# Mutating a minibinder against a putative Fis-like protein

The target was a putative Fis-like DNA-binding protein from bacteria.

Target sequence: MNKKMVMAEDLETITLKQVVKDTLRNYFSNIGSEQPVDFYSILLEEIERPLLEVLINHTHYNQVKMANILGISRGTLRKKLKQYGMLD

Starting minibinder, 94 residues: DDEEEKKKKREKLVKKIKKDIEEYDKELKKELKEVKKDPNYKYKKTRIKQKYFVRFLLLMIVLLLQFVPANDPKKYFEMAELLNEKIKYILSLD

A model of the two together, with the target as the first chain:
Amino acid sequence: MNKKMVMAEDLETITLKQVVKDTLRNYFSNIGSEQPVDFYSILLEEIERPLLEVLINHTHYNQVKMANILGISRGTLRKKLKQYGMLD
Amino acid sequence: DDEEEKKKKREKLVKKIKKDIEEYDKELKKELKEVKKDPNYKYKKTRIKQKYFVRFLLLMIVLLLQFVPANDPKKYFEMAELLNEKIKYILSLD
Repeated sequence: MNKKMVMAEDLETITLKQVVKDTLRNYFSNIGSEQPVDFYSILLEEIERPLLEVLINHTHYNQVKMANILGISRGTLRKKLKQYGMLD
Repeated sequence: DDEEEKKKKREKLVKKIKKDIEEYDKELKKELKEVKKDPNYKYKKTRIKQKYFVRFLLLMIVLLLQFVPANDPKKYFEMAELLNEKIKYILSLD
């Protein structure tokens, strides 16, 4: 079991999909009897919060443009902004 | 010229990621301590562990996006090992 340097051909087989799957598999396989709670919401918030912060600056606070870029309704966007404390 | 600039950008990113890892580790320990007194400790502890697992996973993704296409496996695995140690710590929490 060698955890040191990995050869270049190992890099050719490393994909984002594989790394994400292996990391998640390792995590869920090793939590024992602990039950995950709200995992989807937690994952989503960690991605959505920085995404929305960037889009606010990118669109100059234009919620219509933000909703269009995200492919969601303006109402859905406002709900997310309120949830994350980014409305007002 | 261009290679030197790209190397400096990657070194800056490594320092930033190391700083983020340290900050997250500190925040994790602080949040766990704060909820230890809470009647709903088990539920809140699980949520905190999941939040920081997700954060370390996202940093690993950032490393992949920056270093694997650049064909720099040594730097990727050095940083990935650090992130895996933090995930291992999370998994060891009671």

The target's site comprised helical surfaces from Leu16 to Ile31 and from Phe39 to Ile47, plus loops around Ile14 and from Glu34 to Asp38. The binder met it mainly with helix 2, with some help from helix 3. All structures and binding effects described here came from computed models of the complex, not from measurement.

Each round tested a mutation on the working design, the best sequence up to that point.

## Round 1: R55E

R55E, in helix 2, was computed to be unfavorable. Arg55 had formed a salt bridge with the target's Glu46, and the variant could not be placed reliably on the target. Setting two carboxylates face to face probably turned attraction into repulsion.

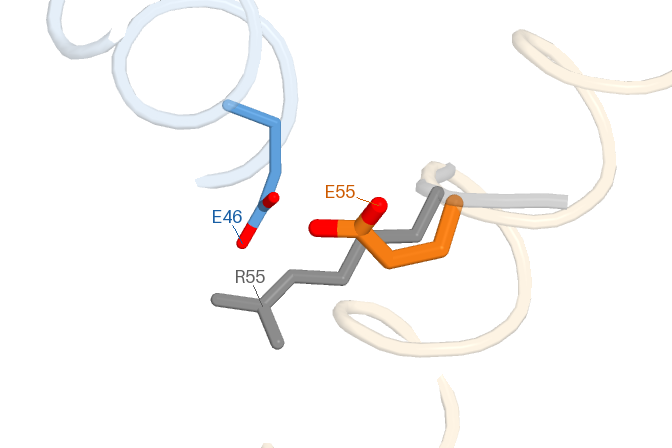
R55E beside Glu46, with the old side chain in gray, the new one in orange and target residues in blue. Only one of the repeated predictions is pictured each time, with dashes for its possible hydrogen bonds; the discussion ignores those that don't recur across predictions.

## Round 2: R47K

R47K, in helix 2, left predicted affinity about unchanged. Like arginine, lysine lay against the target's Val37 and Ile42 and formed a salt bridge with Asp38, though it no longer packed against that aspartate. Either long cation seemed adequate, and Arg47 stayed.

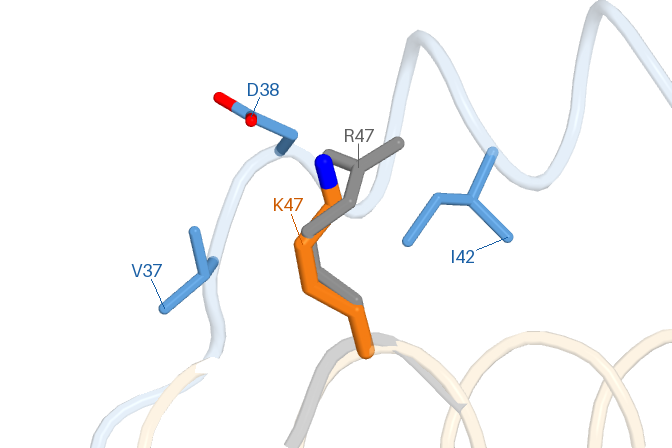
R47K with the target's Val37, Asp38 and Ile42.

## Round 3: L64Y

L64Y, in helix 2, was predicted to bind more tightly. Leucine had contacted the target's Ile14, Leu16 and Val19. Tyrosine kept these, reached Thr15 and hydrogen-bonded to the Leu16 backbone. A ring with a polar tip plausibly suited this patch, where nonpolar side chains adjoin accessible backbone. Some packing elsewhere along helix 2 was lost, while the binder's Gln50 gained a hydrogen bond to the target's Tyr27. L64Y entered the working design.

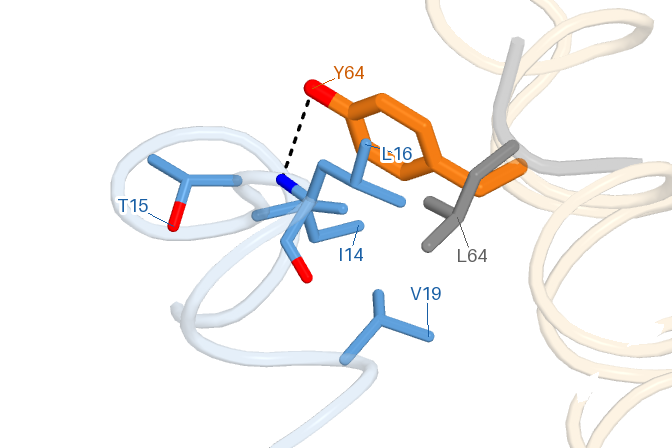
L64Y with the target's Ile14, Thr15, Leu16 and Val19.

## Round 4: L57D

With L57D, predicted affinity decreased sharply. Leu57 had rested on the target's Thr23, midway along the nonpolar face of helix 2, and the aspartate variant gave no trustworthy complex. Burying a charge there would probably be costly.

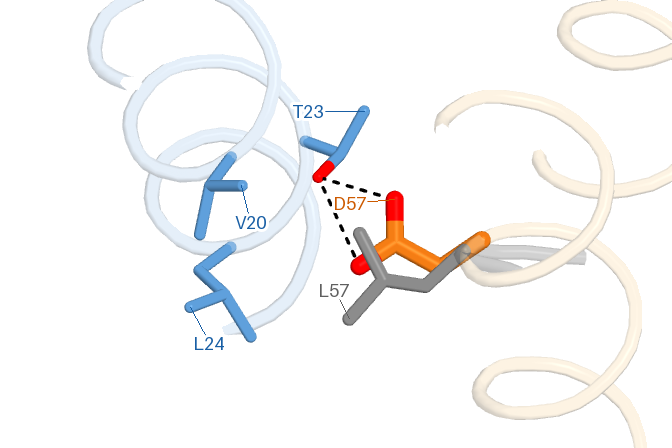
L57D with the target's Val20, Thr23 and Leu24.

## Round 5: N84D

N84D, in helix 3, scored level with the working design. Asn84 had only grazed the target's Asn26, and aspartate made no persistent contact. Gains and losses along helix 2 may have balanced out. Asn84 was retained.

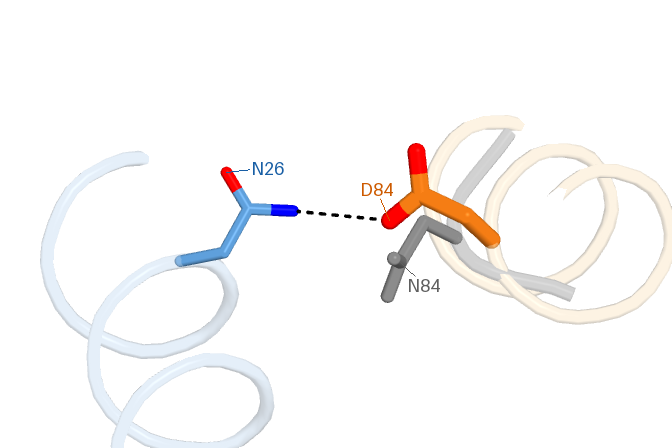
N84D near the target's Asn26.

## Round 6: L91A

L91A, in helix 3, was computed to be favorable. Leucine had touched the target's Tyr27, Asn30 and Ile31, and alanine gave up Ile31. The binder's Ile87 now packed against the target's Asn26 and Tyr27, and Val54 regained the target's Phe39, although Gln50 lost its hydrogen bond to Tyr27. The smaller side chain may have let helix 3 settle closer. L91A was carried forward alongside L64Y.

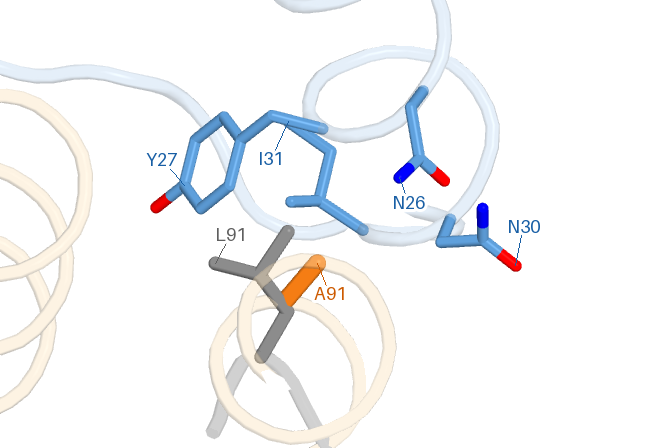
L91A with the target's Asn26, Tyr27, Asn30 and Ile31.

## Round 7: K49I

K49I, in helix 2, scored far below the working design. Lys49 had formed a salt bridge with the target's loop residue Glu34, and the variant's placement was uncertain. A branched hydrocarbon offers a carboxylate no partner, which probably contributed.

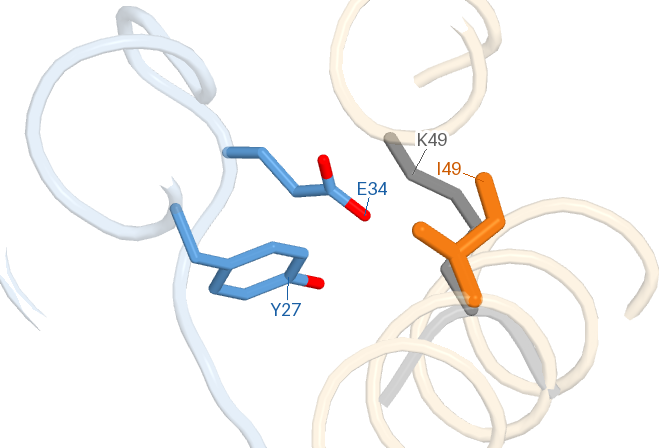
K49I laid onto the earlier design's pose, with the target's Tyr27 and Glu34.

## Round 8: K51L

K51L, in helix 2, was predicted to bind much more weakly. Lys51 had only brushed the target's Ile42 and Glu46, yet no dependable binding mode emerged with leucine. Positive charge near this acidic surface may have mattered, but such light contacts did not explain so large an effect.

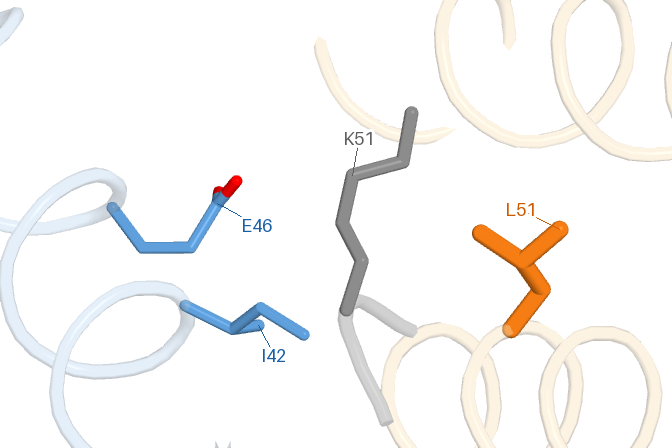
K51L laid onto the earlier design's pose, with the target's Ile42 and Glu46.

## Round 9: Q50M

Predicted affinity decreased with Q50M, in helix 2. Gln50 had nestled among the target's Tyr27, Pro36, Phe39 and Ile42 while hydrogen-bonding to the Val37 backbone. Methionine kept the packing but lacked the bond, suggesting that filling the space was not enough.

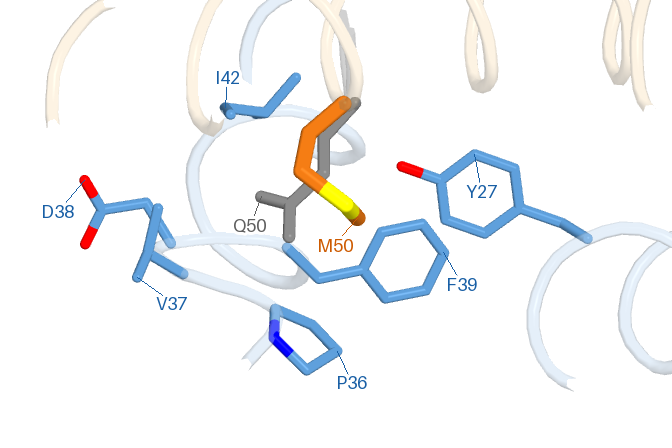
Q50M with the target's Tyr27, Pro36, Val37, Asp38, Phe39 and Ile42.

## Round 10: I61L

I61L, in helix 2, was computed to be roughly neutral. Isoleucine had packed against the target's Leu16 and Val20, whereas leucine touched these and Val19 only lightly. The nonpolar patch apparently tolerated either shape, and Ile61 stayed.

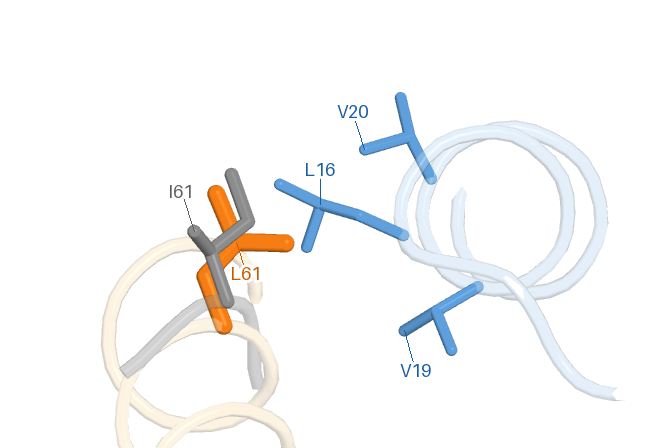
I61L with the target's Leu16, Val19 and Val20.

## Round 11: K49T

K49T scored below the working design. Short, neutral threonine lost the salt bridge to the target's Glu34 and merely skimmed Tyr27. The binder's Gln50, Phe77 and Ile87 also lost some packing. Polarity alone apparently could not replace lysine's reach and charge.

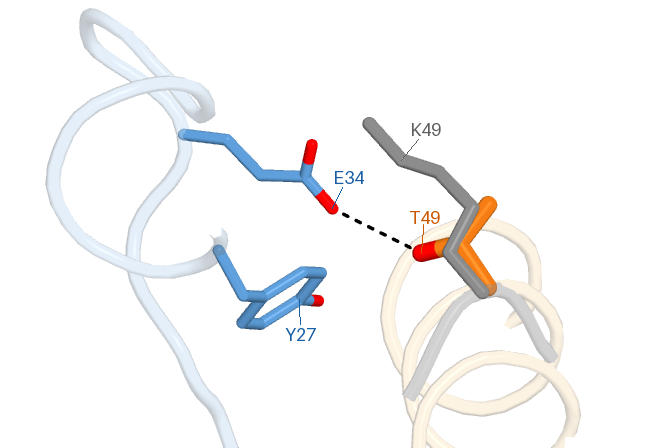
K49T with the target's Tyr27 and Glu34.

## Round 12: Q50N

Q50N was predicted to bind more weakly. Asparagine kept the hydrogen bond to the target's Val37 backbone and added hydrogen bonding to Tyr27, but no longer packed against Tyr27 or Pro36. Together with Q50M, this suggested that the position needed both glutamine's amide and its length.

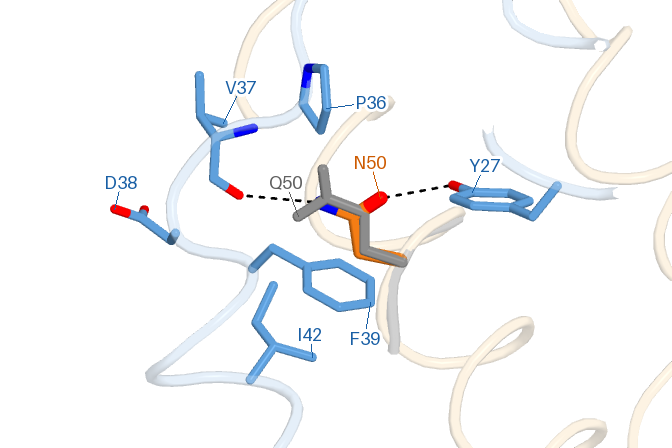
Q50N with the target's Tyr27, Pro36, Val37, Asp38, Phe39 and Ile42.

## Round 13: A91E

A91E was computed to be unfavorable. Glutamate kept alanine's contacts with the target's Tyr27 and Asn30 and added a hydrogen bond to Asn30. However, the binder's Gln50 came off the target's Tyr27, Met60 came off Val19, and Asn84 lost a backbone hydrogen bond with the target's Asn26. The longer side chain may have disturbed the seating of both helices.

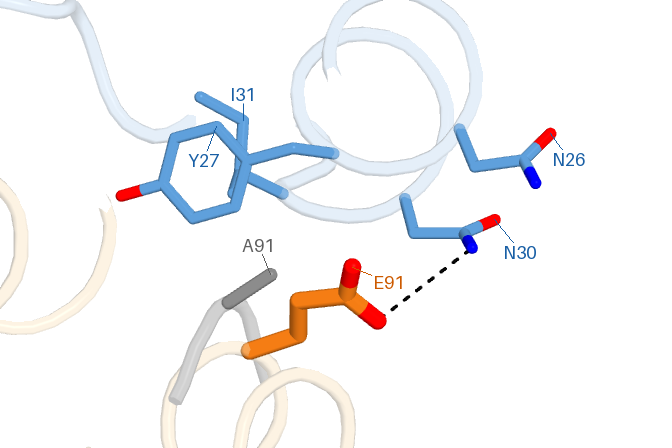
A91E with the target's Asn26, Tyr27, Asn30 and Ile31.

## Round 14: K49M

Predicted affinity decreased steeply with K49M. Methionine approaches lysine's length without its charge, and it made only glancing contact with the target's Tyr27 and Glu34. The salt bridge vanished, as did the hydrogen bond from the binder's Thr46 to Glu34, so the hold on this loop seemed to loosen more broadly.

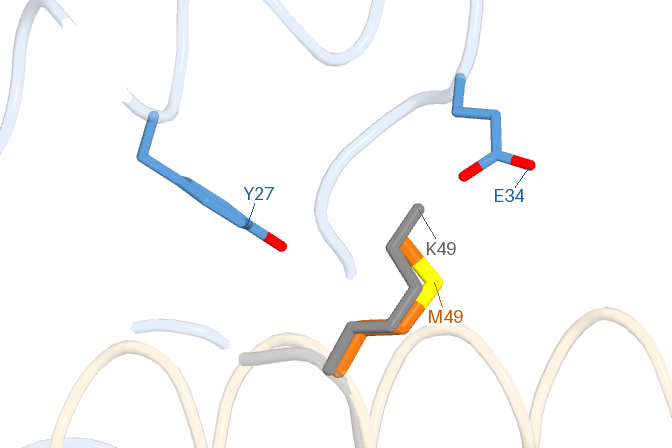
K49M with the target's Tyr27 and Glu34.

## Round 15: Y76V

Y76V, in helix 3, was computed to be strongly unfavorable. Tyr76 had just reached the target's Ile14 and Val19, and valine made no lasting contact. The binder's Met60, Pro73 and Phe77 also lost their packing against the target's Val19, Leu11 and Ile14, respectively. The ring may have buttressed these neighbors.

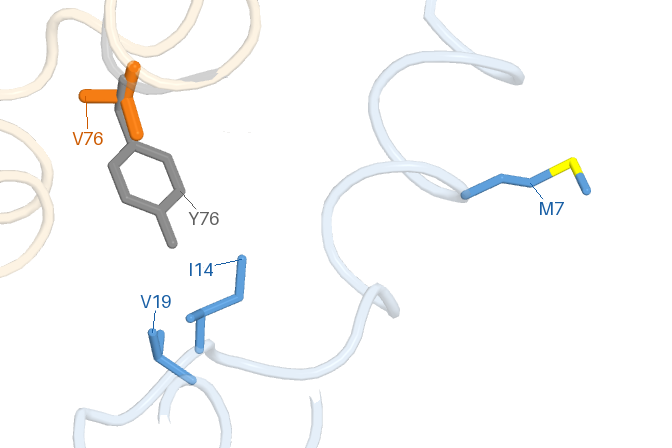
Y76V with the target's Met7, Ile14 and Val19.

## Round 16: A91Y

A91Y scored below the working design. Tyrosine contacted the target's Tyr27 and Asn30, as alanine had, but the binder's Gln50, Met60 and Asn84 suffered the same losses as with glutamate. Since leucine, glutamate and tyrosine all trailed alanine, size looked like the common problem.

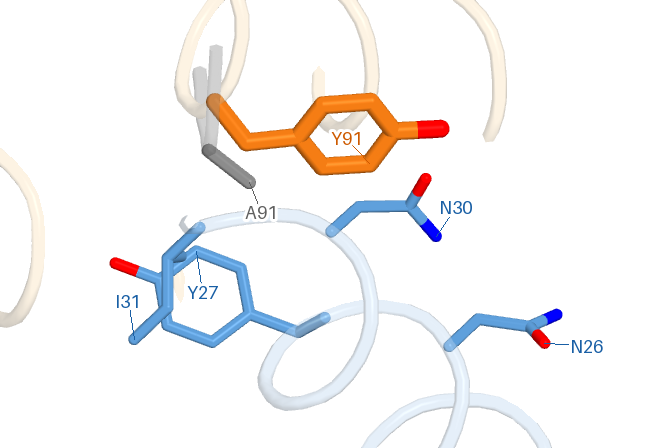
A91Y with the target's Asn26, Tyr27, Asn30 and Ile31.

## Round 17: K49R

K49R was predicted to bind more weakly. Arginine preserved the salt bridge with the target's Glu34, though the binder's Ile87 lost contact with the target's Asn26. Charge alone was apparently insufficient. The broader guanidinium may have fitted less well, but the contacts left the reason unclear.

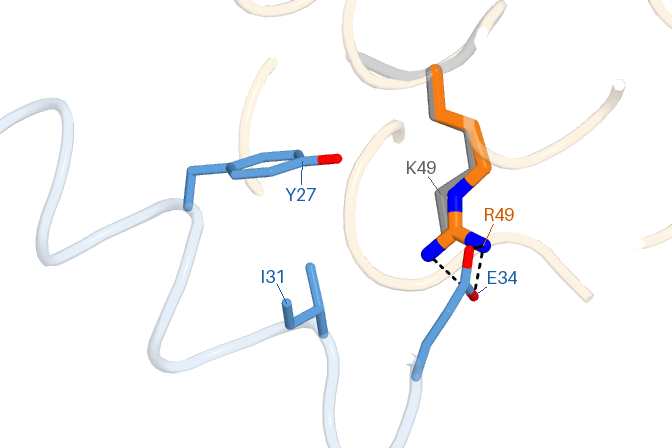
K49R with the target's Tyr27, Ile31 and Glu34.

## Round 18: K49G

K49G was computed to be unfavorable. Glycine made no stable contact, and the binder's Lys45 took over the salt bridge to the target's Glu34. That substitute apparently fell short, and the binder's Gln50, Asn84 and Ile87 lost contacts around the target's Asn26 and Tyr27. Glycine may also have destabilized helix 2.

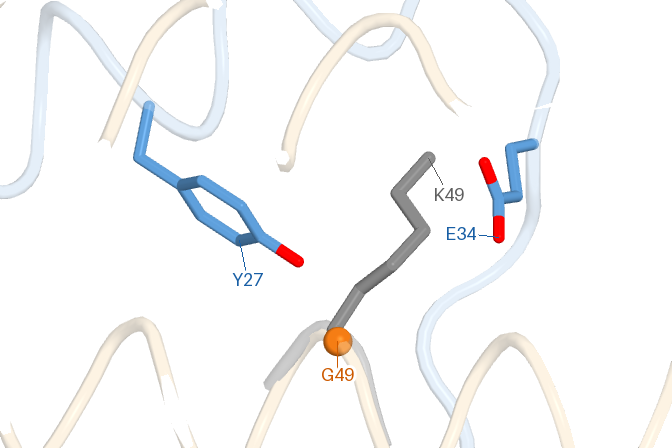
K49G with the target's Tyr27 and Glu34.

## Round 19: P73L

Predicted affinity increased with P73L, in helix 3. Proline had packed against the target's Leu11, whereas leucine had no consistent partner, so the contacts did not account for the gain. An effect on the binder's own helix was possible. P73L joined the working design.

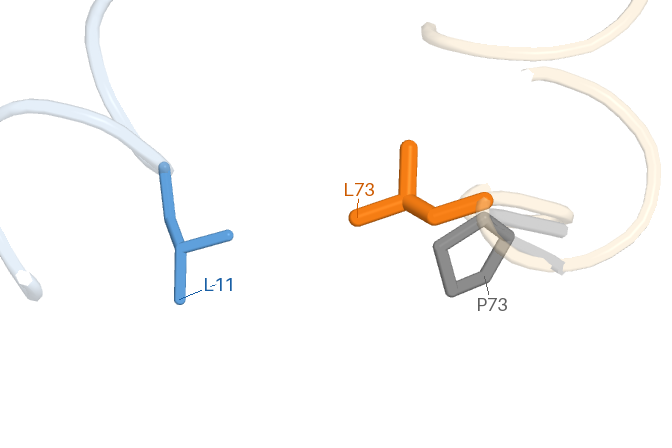
P73L near the target's Leu11.

## The resulting design

The best design overall carried L64Y+P73L+L91A. It scored far above the starting design, and its interface was predicted with confidence.

Final sequence: DDEEEKKKKREKLVKKIKKDIEEYDKELKKELKEVKKDPNYKYKKTRIKQKYFVRFLLLMIVLYLQFVPANDLKKYFEMAELLNEKIKYIASLD

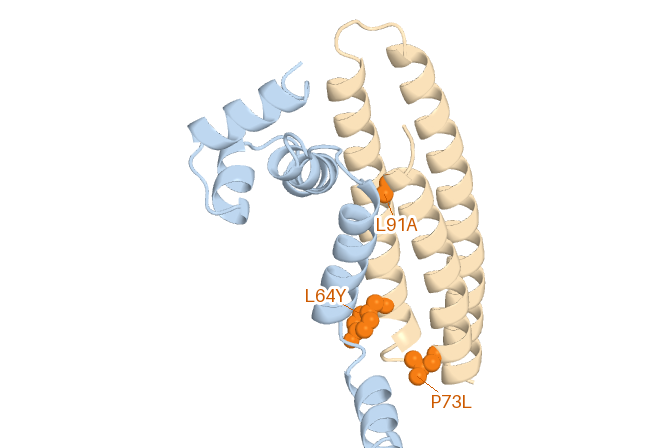
The final complex, with the target in pale blue, the binder in pale orange and side chains that differ from the start as orange spheres.

## What the predictions favor against this target

The predictions favored a nonpolar strip on helix 2, with the binder's Phe53, Val54, Leu57, Met60 and Ile61 covering the target's helical surface around Leu16, Val19, Val20, Thr23, Leu24, Tyr27 and Phe39. Position 61 accepted isoleucine or leucine. At the strip's end, Tyr64 combined packing with hydrogen bonds to the target's backbone at Ile14 and Leu16.

The target's acidic residues called for positive partners: lysine specifically at binder position 49 for Glu34, arginine or lysine at 47 for Asp38, and Arg55 and Lys51 near Glu46. The binder's Gln50 supplied both packing and a hydrogen bond to the target's loop backbone.

On helix 3, the models preferred a small residue at 91, tyrosine over valine at 76 and, for unclear reasons, leucine over proline at 73. They argued against acidic side chains at 55 or 57, hydrophobic replacements for Lys49 or Lys51, and bulk at 91, even when it brought an extra hydrogen bond.